# Mutating a minibinder against FlgN from Opitutae

The binder covers a long, helical face of the FlgN protein from Opitutae, where leucines, valines and alanines lie among charged and polar side chains. It is a 91-residue minibinder with three helices, the second of which makes most of the contacts. Every structure and outcome here comes from computation, and none from experiment.

Target sequence: METPVQTAQRLLTALEELVGQETLLVRTMDFVEAVAVRERAAPLVEKLCALAAVPAVASLRPRVDLLLERSGQNHHFLDAQLARLQGELARVNEARGRLRRVAPAYGQPAPVTQSRLNTAA

Starting binder: MSLEEQIEEYREEREELREMLEELAEAAEEADDDDEEDLRGIFIRAEALLKVAQKSSEDGLRIYIALANAADDEEEREEILEEAKELFAGA

Folding the sequences together gives this model.
Amino acid sequence: METPVQTAQRLLTALEELVGQETLLVRTMDFVEAVAVRERAAPLVEKLCALAAVPAVASLRPRVDLLLERSGQNHHFLDAQLARLQGELARVNEARGRLRRVAPAYGQPAPVTQSRLNTAA
Amino acid sequence: MSLEEQIEEYREEREELREMLEELAEAAEEADDDDEEDLRGIFIRAEALLKVAQKSSEDGLRIYIALANAADDEEEREEILEEAKELFAGA
Repeated sequence: METPVQTAQRLLTALEELVGQETLLVRTMDFVEAVAVRERAAPLVEKLCALAAVPAVASLRPRVDLLLERSGQNHHFLDAQLARLQGELARVNEARGRLRRVAPAYGQPAPVTQSRLNTAA
Repeated sequence: MSLEEQIEEYREEREELREMLEELAEAAEEADDDDEEDLRGIFIRAEALLKVAQKSSEDGLRIYIALANAADDEEEREEILEEAKELFAGA
């Protein structure tokens, strides 16, 4: 019969492996596979959280802290990539909007004219 | 601000990016083949990245909520919540 501490140890071991796999996958920009890793992690996280109230499980706190630190490092990397992509998308949208706005508009106060844009690269 | 509120705020910020991605996908149907390939590549990568980042944040913050609920005193709880913000809340 498995005790709550033994269950938490097994869950932590599995989560430690999954977070390690996530690290490798996000470093190589394999985000689709990283999603799959997180989908496998989610039910284990839920089960681990349900055990947090058990006093004997408190002995595993250092391993939980390390797991969170490693997962946080992966998350910071992901957030940085999101910020870069968001900036790239905004630039693409702005360039497309700027080109549409410089087309002549009948009888209106002047939008940005095409002569001001100059041809980029 | 509670961790549950931070999770929802993170989710809302990502919804704006998701809406931008949908606009680019519609624009890709109008573009030349060269432009369409570039936009589609960004779209596919961004969707997967959004999903893994959201799931990563939700998992981490959920563990921190469980730790905060198990904490014996308010000072420990507040330290746990500050660490959660540092590691998993967006800037």

Each variant carries mutations in the binder and is compared with the template, the best design up to that point.

## p.Ser57Ala + p.Gly60His

On the binder's second helix, Ser57 grazes target His75 and Gly60 grazes target Leu68. What happens when they become alanine and histidine?

The variant is favored by the calculation and becomes the template. Ala57 still makes little contact, but His60 packs against target Ser71 and hydrogen-bonds to it and to the backbone of Gly72. Histidine probably fills space that glycine leaves empty, though both mutations may contribute.

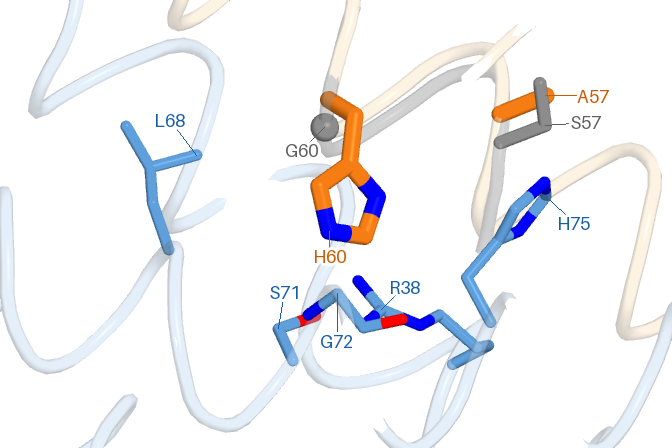
p.Gly60His and p.Ser57Ala near target Ser71, Gly72 and His75, with old side chains gray, new ones orange and target residues blue. These views use one predicted model apiece and draw its polar contacts as dashes; a bond that most other predictions lack is treated as absent in the text.

## p.Arg14Val + p.Leu67Val

Arg14, on the first helix, forms a salt bridge with target Asp79 and rests on Leu82. Binder Leu67 lies against target Arg61 and Val64. How does valine fare at both?

The pair scores above the template and replaces it. Val14 only brushes target Leu82, and Val67 keeps just Arg61. Binder Leu50 gains target Leu85, but the contacts do not readily explain the improvement.

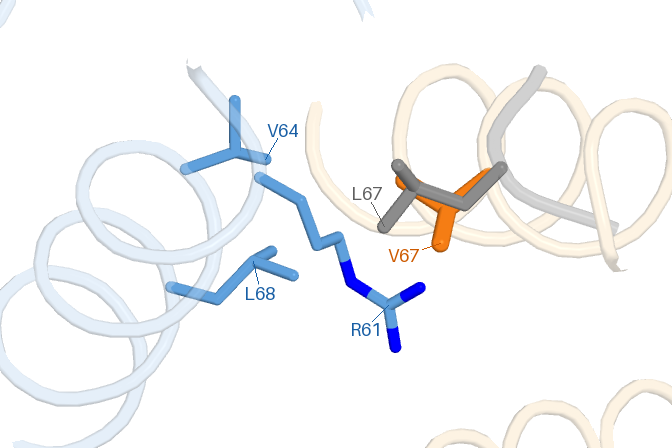
p.Leu67Val beside target Arg61, Val64 and Leu68.

## p.Glu29Ala + p.His60Gly

Binder Glu29 has no lasting target contact, while His60 bonds to target Ser71 and Gly72. What follows from trimming both?

The predicted effect is negative. Ala29 stays off the interface, and Gly60 merely skims target Leu68. The lost histidine bonds are the likely cause, suggesting that His60 also drove the earlier gain.

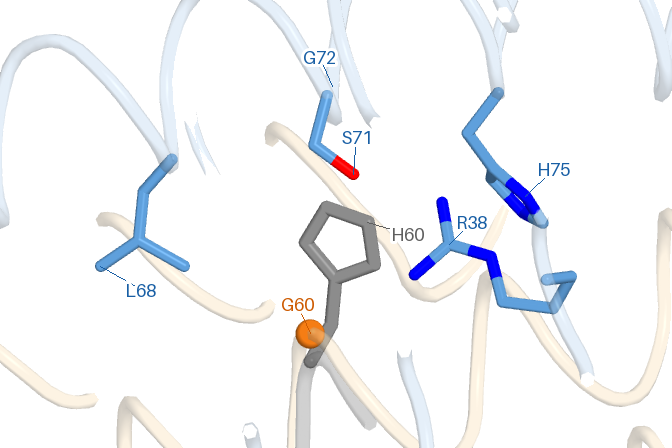
p.His60Gly beside target Leu68, Ser71 and Gly72.

## p.Met20Glu + p.Arg62Lys

Binder Met20 rests on target Leu89, and Arg62 lightly touches the stretch from target Ala42 to Cys49. What do glutamate and lysine do here?

The variant scores level with the template, which stays. Lys62 forms a salt bridge with target Glu46, while Glu20 largely lets go of Leu89. Gain and loss may cancel, or both may be minor.

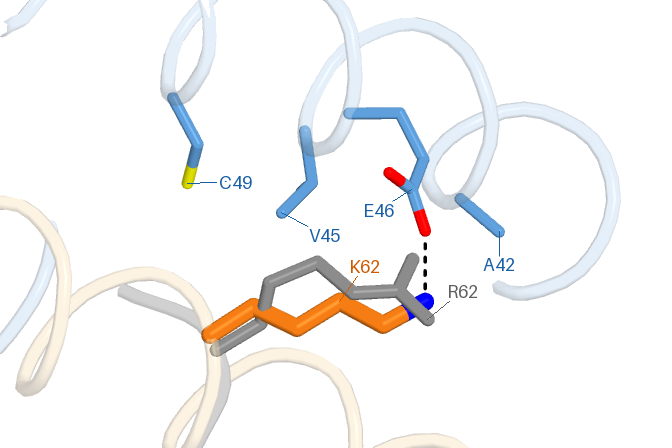
p.Arg62Lys near target Val45, Glu46 and Cys49.

## p.Ala31Ser + p.Asp59Phe

Ala31 sits in a binder loop clear of the target. Asp59 pairs with target Arg38 and contacts Ala42 and Val45. How do serine and phenylalanine compare?

The calculation is essentially indifferent. Ser31 stays clear, and Phe59 lies against target Arg38, Val45 and Leu67. Nonpolar packing may make up for the missing salt bridge.

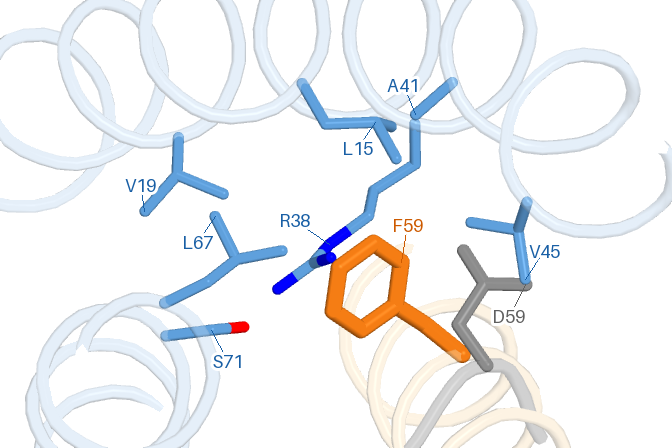
p.Asp59Phe among target Arg38, Val45 and Leu67.

## p.Ala28Ile + p.Arg62Lys

Binder Ala28 makes no stable contact, and Arg62 sits loosely near target Glu46. What if they become isoleucine and lysine?

The predicted effect is neutral. Ile28 does not engage the target, and Lys62 again pairs with target Glu46. That bridge seems to add little, perhaps because water competes for exposed charges.

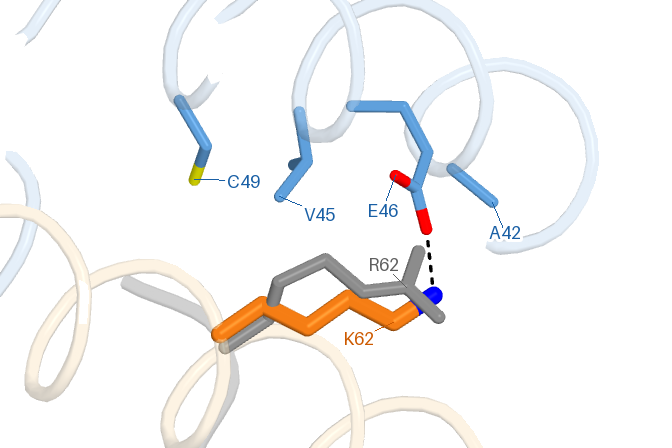
p.Arg62Lys with target Ala42, Val45 and Glu46.

## p.Val67Leu + p.Ala91Ser

Binder Val67 contacts target Arg61, and the terminal Ala91 has no steady partner. What comes of restoring leucine and ending the chain with serine?

The variant scores about the same as the template. Leu67 regains target Val64, and Ser91 remains free. Either residue seems acceptable at 67, which points indirectly to p.Arg14Val as the source of the earlier gain.

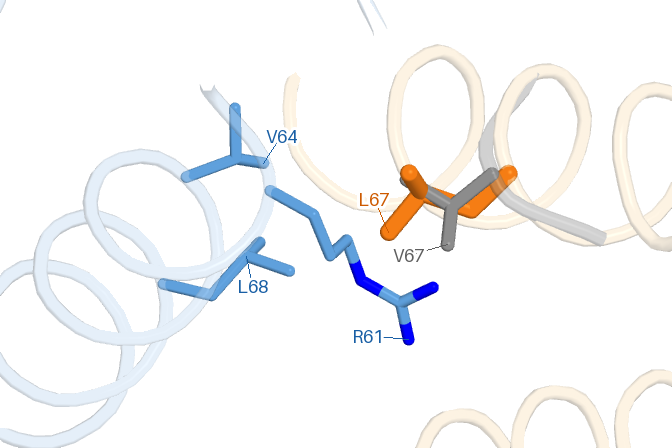
p.Val67Leu beside target Arg61 and Val64.

## p.Tyr10Leu + p.Glu86Tyr

Tyr10, on the first helix, hydrogen-bonds to target His75 and Asp79. Glu86, on the third, grazes target His76. How do leucine and tyrosine fare in their places?

The calculation strongly disfavors them. Leu10 only brushes target His75, Asp79 and Leu82, and Tyr86 finds no partner. Losing the ring and its bonds at position 10 is a plausible cause, though not isolated.

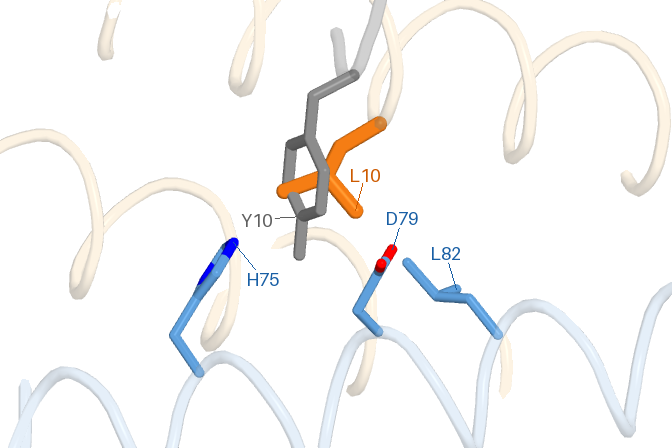
p.Tyr10Leu near target His75, Asp79 and Leu82.

## p.Ala53Pro + p.Tyr64Met

On the second helix, Ala53 sits against target Leu82 and Tyr64 against target Leu68. What do proline and methionine bring?

The variant scores far below the template, and no reliable bound arrangement emerges. Proline lacks the backbone hydrogen that a helix needs, so it probably distorts the main binding helix. The methionine cannot be judged separately.

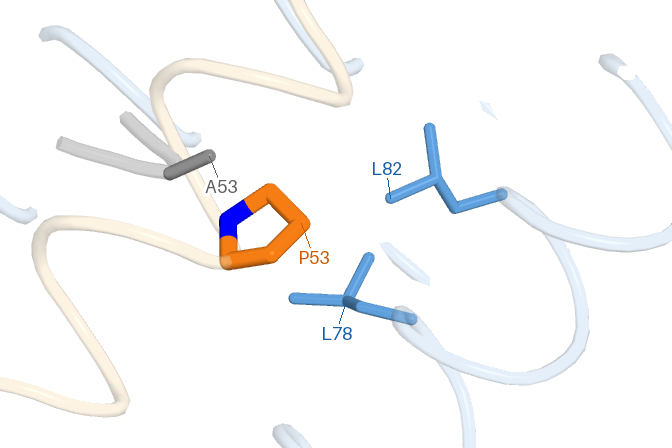
p.Ala53Pro beside target Leu78 and Leu82.

## p.Tyr10Phe + p.Tyr64His

Binder Tyr10 bonds to target His75 and Asp79, and Tyr64 covers target Leu68. What happens with different rings at both?

Predicted stability hardly changes. Phe10 packs against target His75 and Leu82, and His64 keeps Leu68. Given the leucine result, a large aromatic ring at 10 may matter more than its hydroxyl.

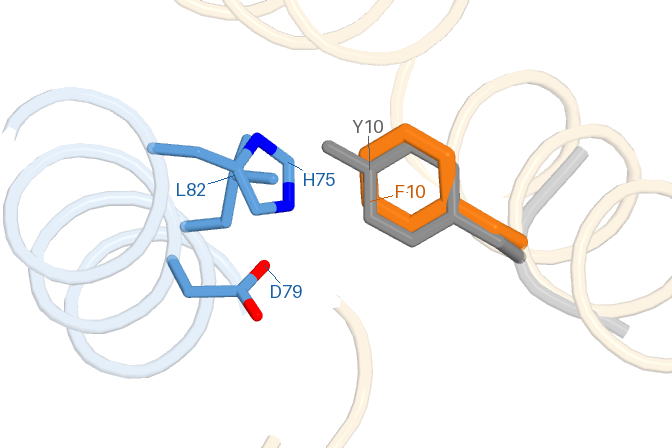
p.Tyr10Phe near target His75, Asp79 and Leu82.

## p.Leu21Ile + p.Glu76Ala

Binder Leu21 skims target Leu89, and Glu76, on the third helix, forms a salt bridge with target Arg61. What is the effect of isoleucine and alanine?

They are predicted to destabilize the complex greatly. Ile21 presses on target Leu89, Ala76 loses the bridge, and the binder shifts, breaking the hydrogen bonds of its Tyr10. Either the missing charge or altered packing at 21 could be responsible.

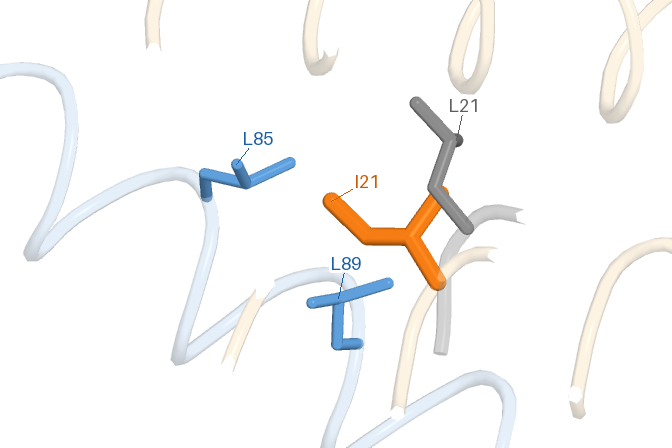
p.Leu21Ile beside target Leu85 and Leu89.

## p.Ser56His + p.Asp59Tyr

Binder Ser56 hydrogen-bonds to target His75, and Asp59 pairs with target Arg38. How does the interface respond to histidine and tyrosine?

The predicted effect is strongly negative. His56 bonds to target Glu22, Arg38 and the Ser71 backbone, while Tyr59 rests on Ala42 and Val45 without a salt bridge. Binder Leu49 and Ile63 lose packing. Since phenylalanine is tolerated at 59, crowding at 56 is the likelier problem.

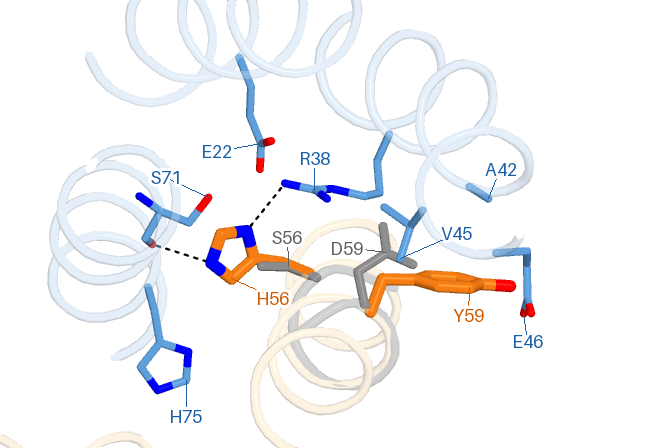
p.Ser56His and p.Asp59Tyr among target Glu22, Arg38, Val45, Ser71 and His75.

## p.Arg45Gln + p.Ala48Val

Early in the second helix, Arg45 grazes target Phe31, and Ala48 sits against target Phe31 and Val32. What do glutamine and valine change?

The variant is heavily disfavored by the calculation. Gln45 reaches target Leu85 and Val48 keeps the same partners, but binder Leu24 loses target Val92 and Arg96. Valine may be too bulky here, although the contacts leave the cause open.

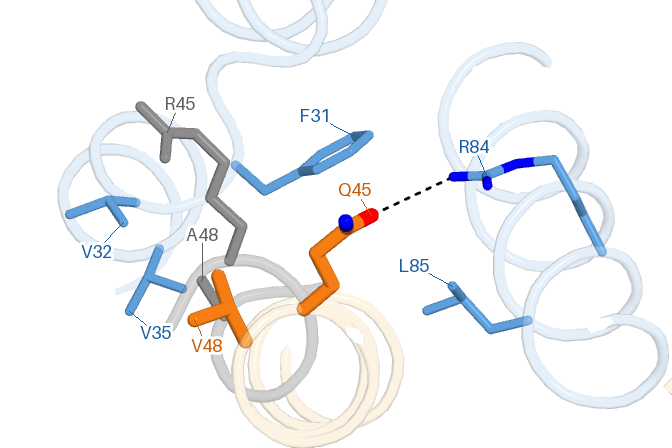
p.Ala48Val and p.Arg45Gln near target Phe31, Val32 and Leu85.

## p.Tyr64Phe + p.Leu87His

Binder Tyr64 lies on target Leu68, and Leu87, on the third helix, covers target Gly72 and His75. How do phenylalanine and histidine compare?

The pair scores below the template. Phe64 keeps its contact, whereas His87 only skims target Leu68 and Gly72. Loss of the leucine's close nonpolar fit is the probable reason.

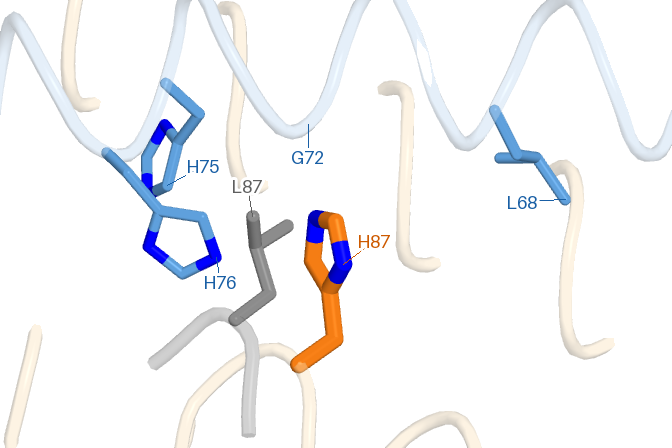
p.Leu87His near target Leu68, Gly72 and His75.

## p.Leu17Met + p.Ala27Val

On the first helix, Leu17 contacts target Leu82 and Gln86, and Ala27 brushes target Arg96. What do methionine and valine do?

The calculation shows no real preference. Met17 extends to target Leu85 and Leu89, and Val27 remains peripheral. Leucine apparently covers this patch well enough already.

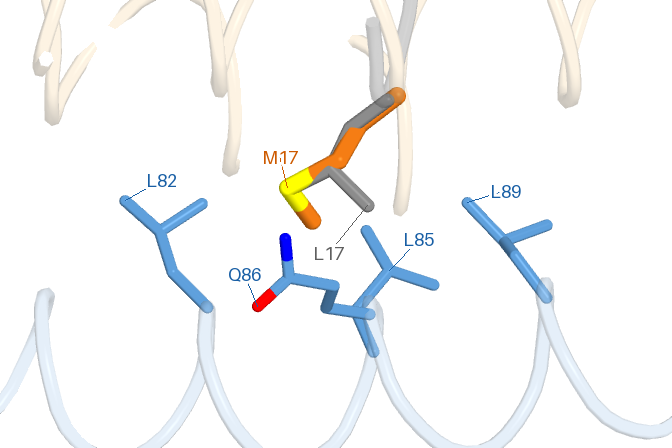
p.Leu17Met along target Leu82, Leu85, Gln86 and Leu89.

## p.Tyr10His + p.Leu87Gln

Binder Tyr10 bonds to target His75 and Asp79, while Leu87 rests on target Gly72 and His75. What follows from histidine and glutamine?

These mutations are predicted to destabilize the complex. His10 keeps only the bond to target Asp79, and Gln87 makes glancing contacts. Both loosen the hold on target His75, so either may contribute.

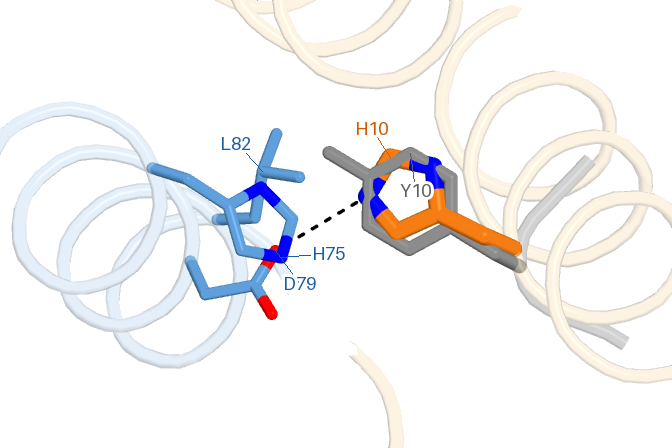
p.Tyr10His near target His75 and Asp79.

## p.Leu21Phe + p.Ser56Glu

Binder Leu21 lightly touches target Leu89, and Ser56 bonds to target His75. How do phenylalanine and glutamate fare?

The variant scores far below the template. The binder shifts, and Phe21 has no stable contact. Glu56 forms a salt bridge with target Arg38 but lies near the like-charged Glu22. Repulsion and crowding may outweigh the bridge, though Phe21 could also disturb the binder's own packing.

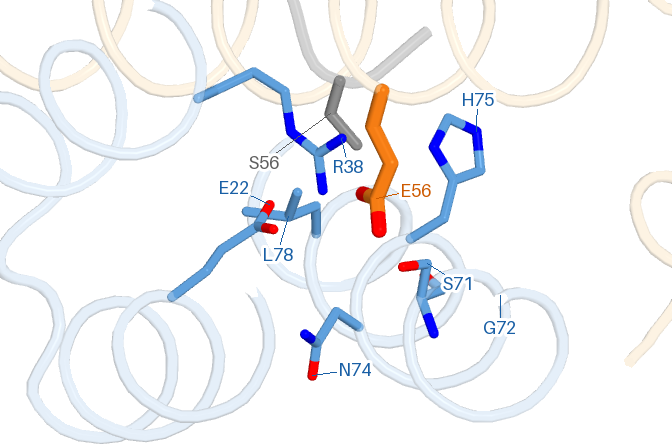
p.Ser56Glu among target Glu22, Arg38, Ser71 and His75.

## p.Leu17Met + p.Val52Phe

Binder Leu17 contacts target Leu82 and Gln86, and Val52 nestles against target Ala34, Val35 and Leu78. What happens with methionine and phenylalanine?

The predicted effect is large and negative. Phe52 reaches toward target Glu22, Val26 and Arg38, the binder moves, and Met17 lies on target Leu85, Gln86 and Leu89. Methionine was tolerated before, so the ring is probably too large for this site.

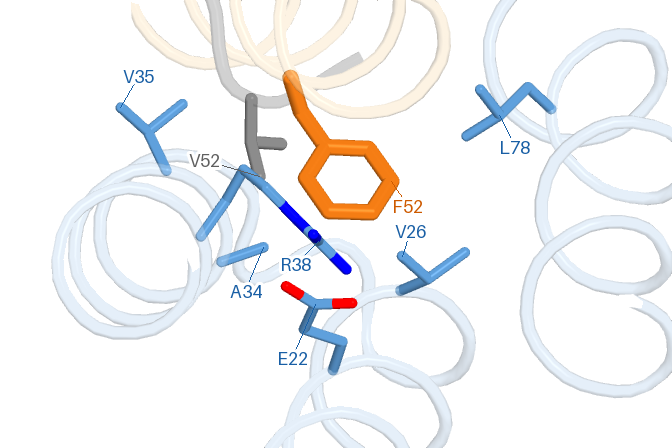
p.Val52Phe among target Glu22, Val26, Ala34, Arg38 and Leu78, with the old binder laid onto the new pose.

## The resulting design

The best design carries p.Arg14Val + p.Ser57Ala + p.Gly60His + p.Leu67Val. It scores far above the starting binder, and its interface is predicted with confidence.

Final binder: MSLEEQIEEYREEVEELREMLEELAEAAEEADDDDEEDLRGIFIRAEALLKVAQKSAEDHLRIYIAVANAADDEEEREEILEEAKELFAGA

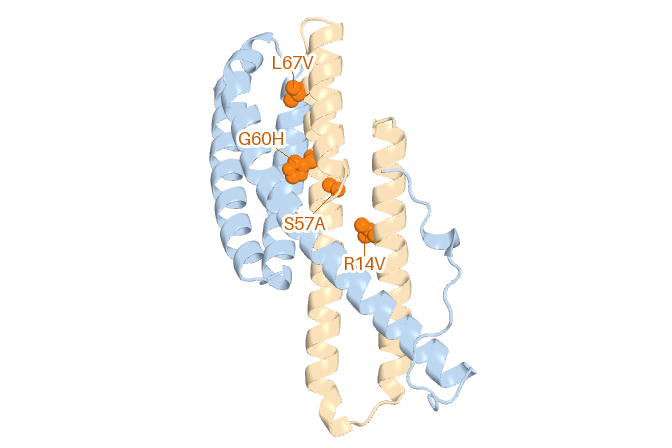
The whole final complex, with the target pale blue, the binder pale orange and side chains that differ from the start as orange spheres.

## What this target wants

The predictions favor an unbroken second helix, with binder Ala48, Leu49, Leu50, Val52 and Ala53 fitting the nonpolar surface around target Phe31, Val35, Leu78 and Leu82, and Ile63 covering target Val45 and Leu68. They favor histidine at 60 for bonding to target Ser71 and Gly72. Around target His75, they favor tyrosine or phenylalanine at 10, a small serine at 56 and leucine at 87. Keeping binder Leu21, and Glu76 opposite target Arg61, is prudent, and valine seems preferable to arginine at 14.

Binder positions 17, 59, 62, 64 and 67 each tolerate an alternative. The calculation disfavors variants with proline at 53, added bulk at 48, 52 or 56, or polar residues at 87, although paired mutations make each attribution an inference. Extra contacts alone do not ensure better predicted binding, especially when they cost the existing fit.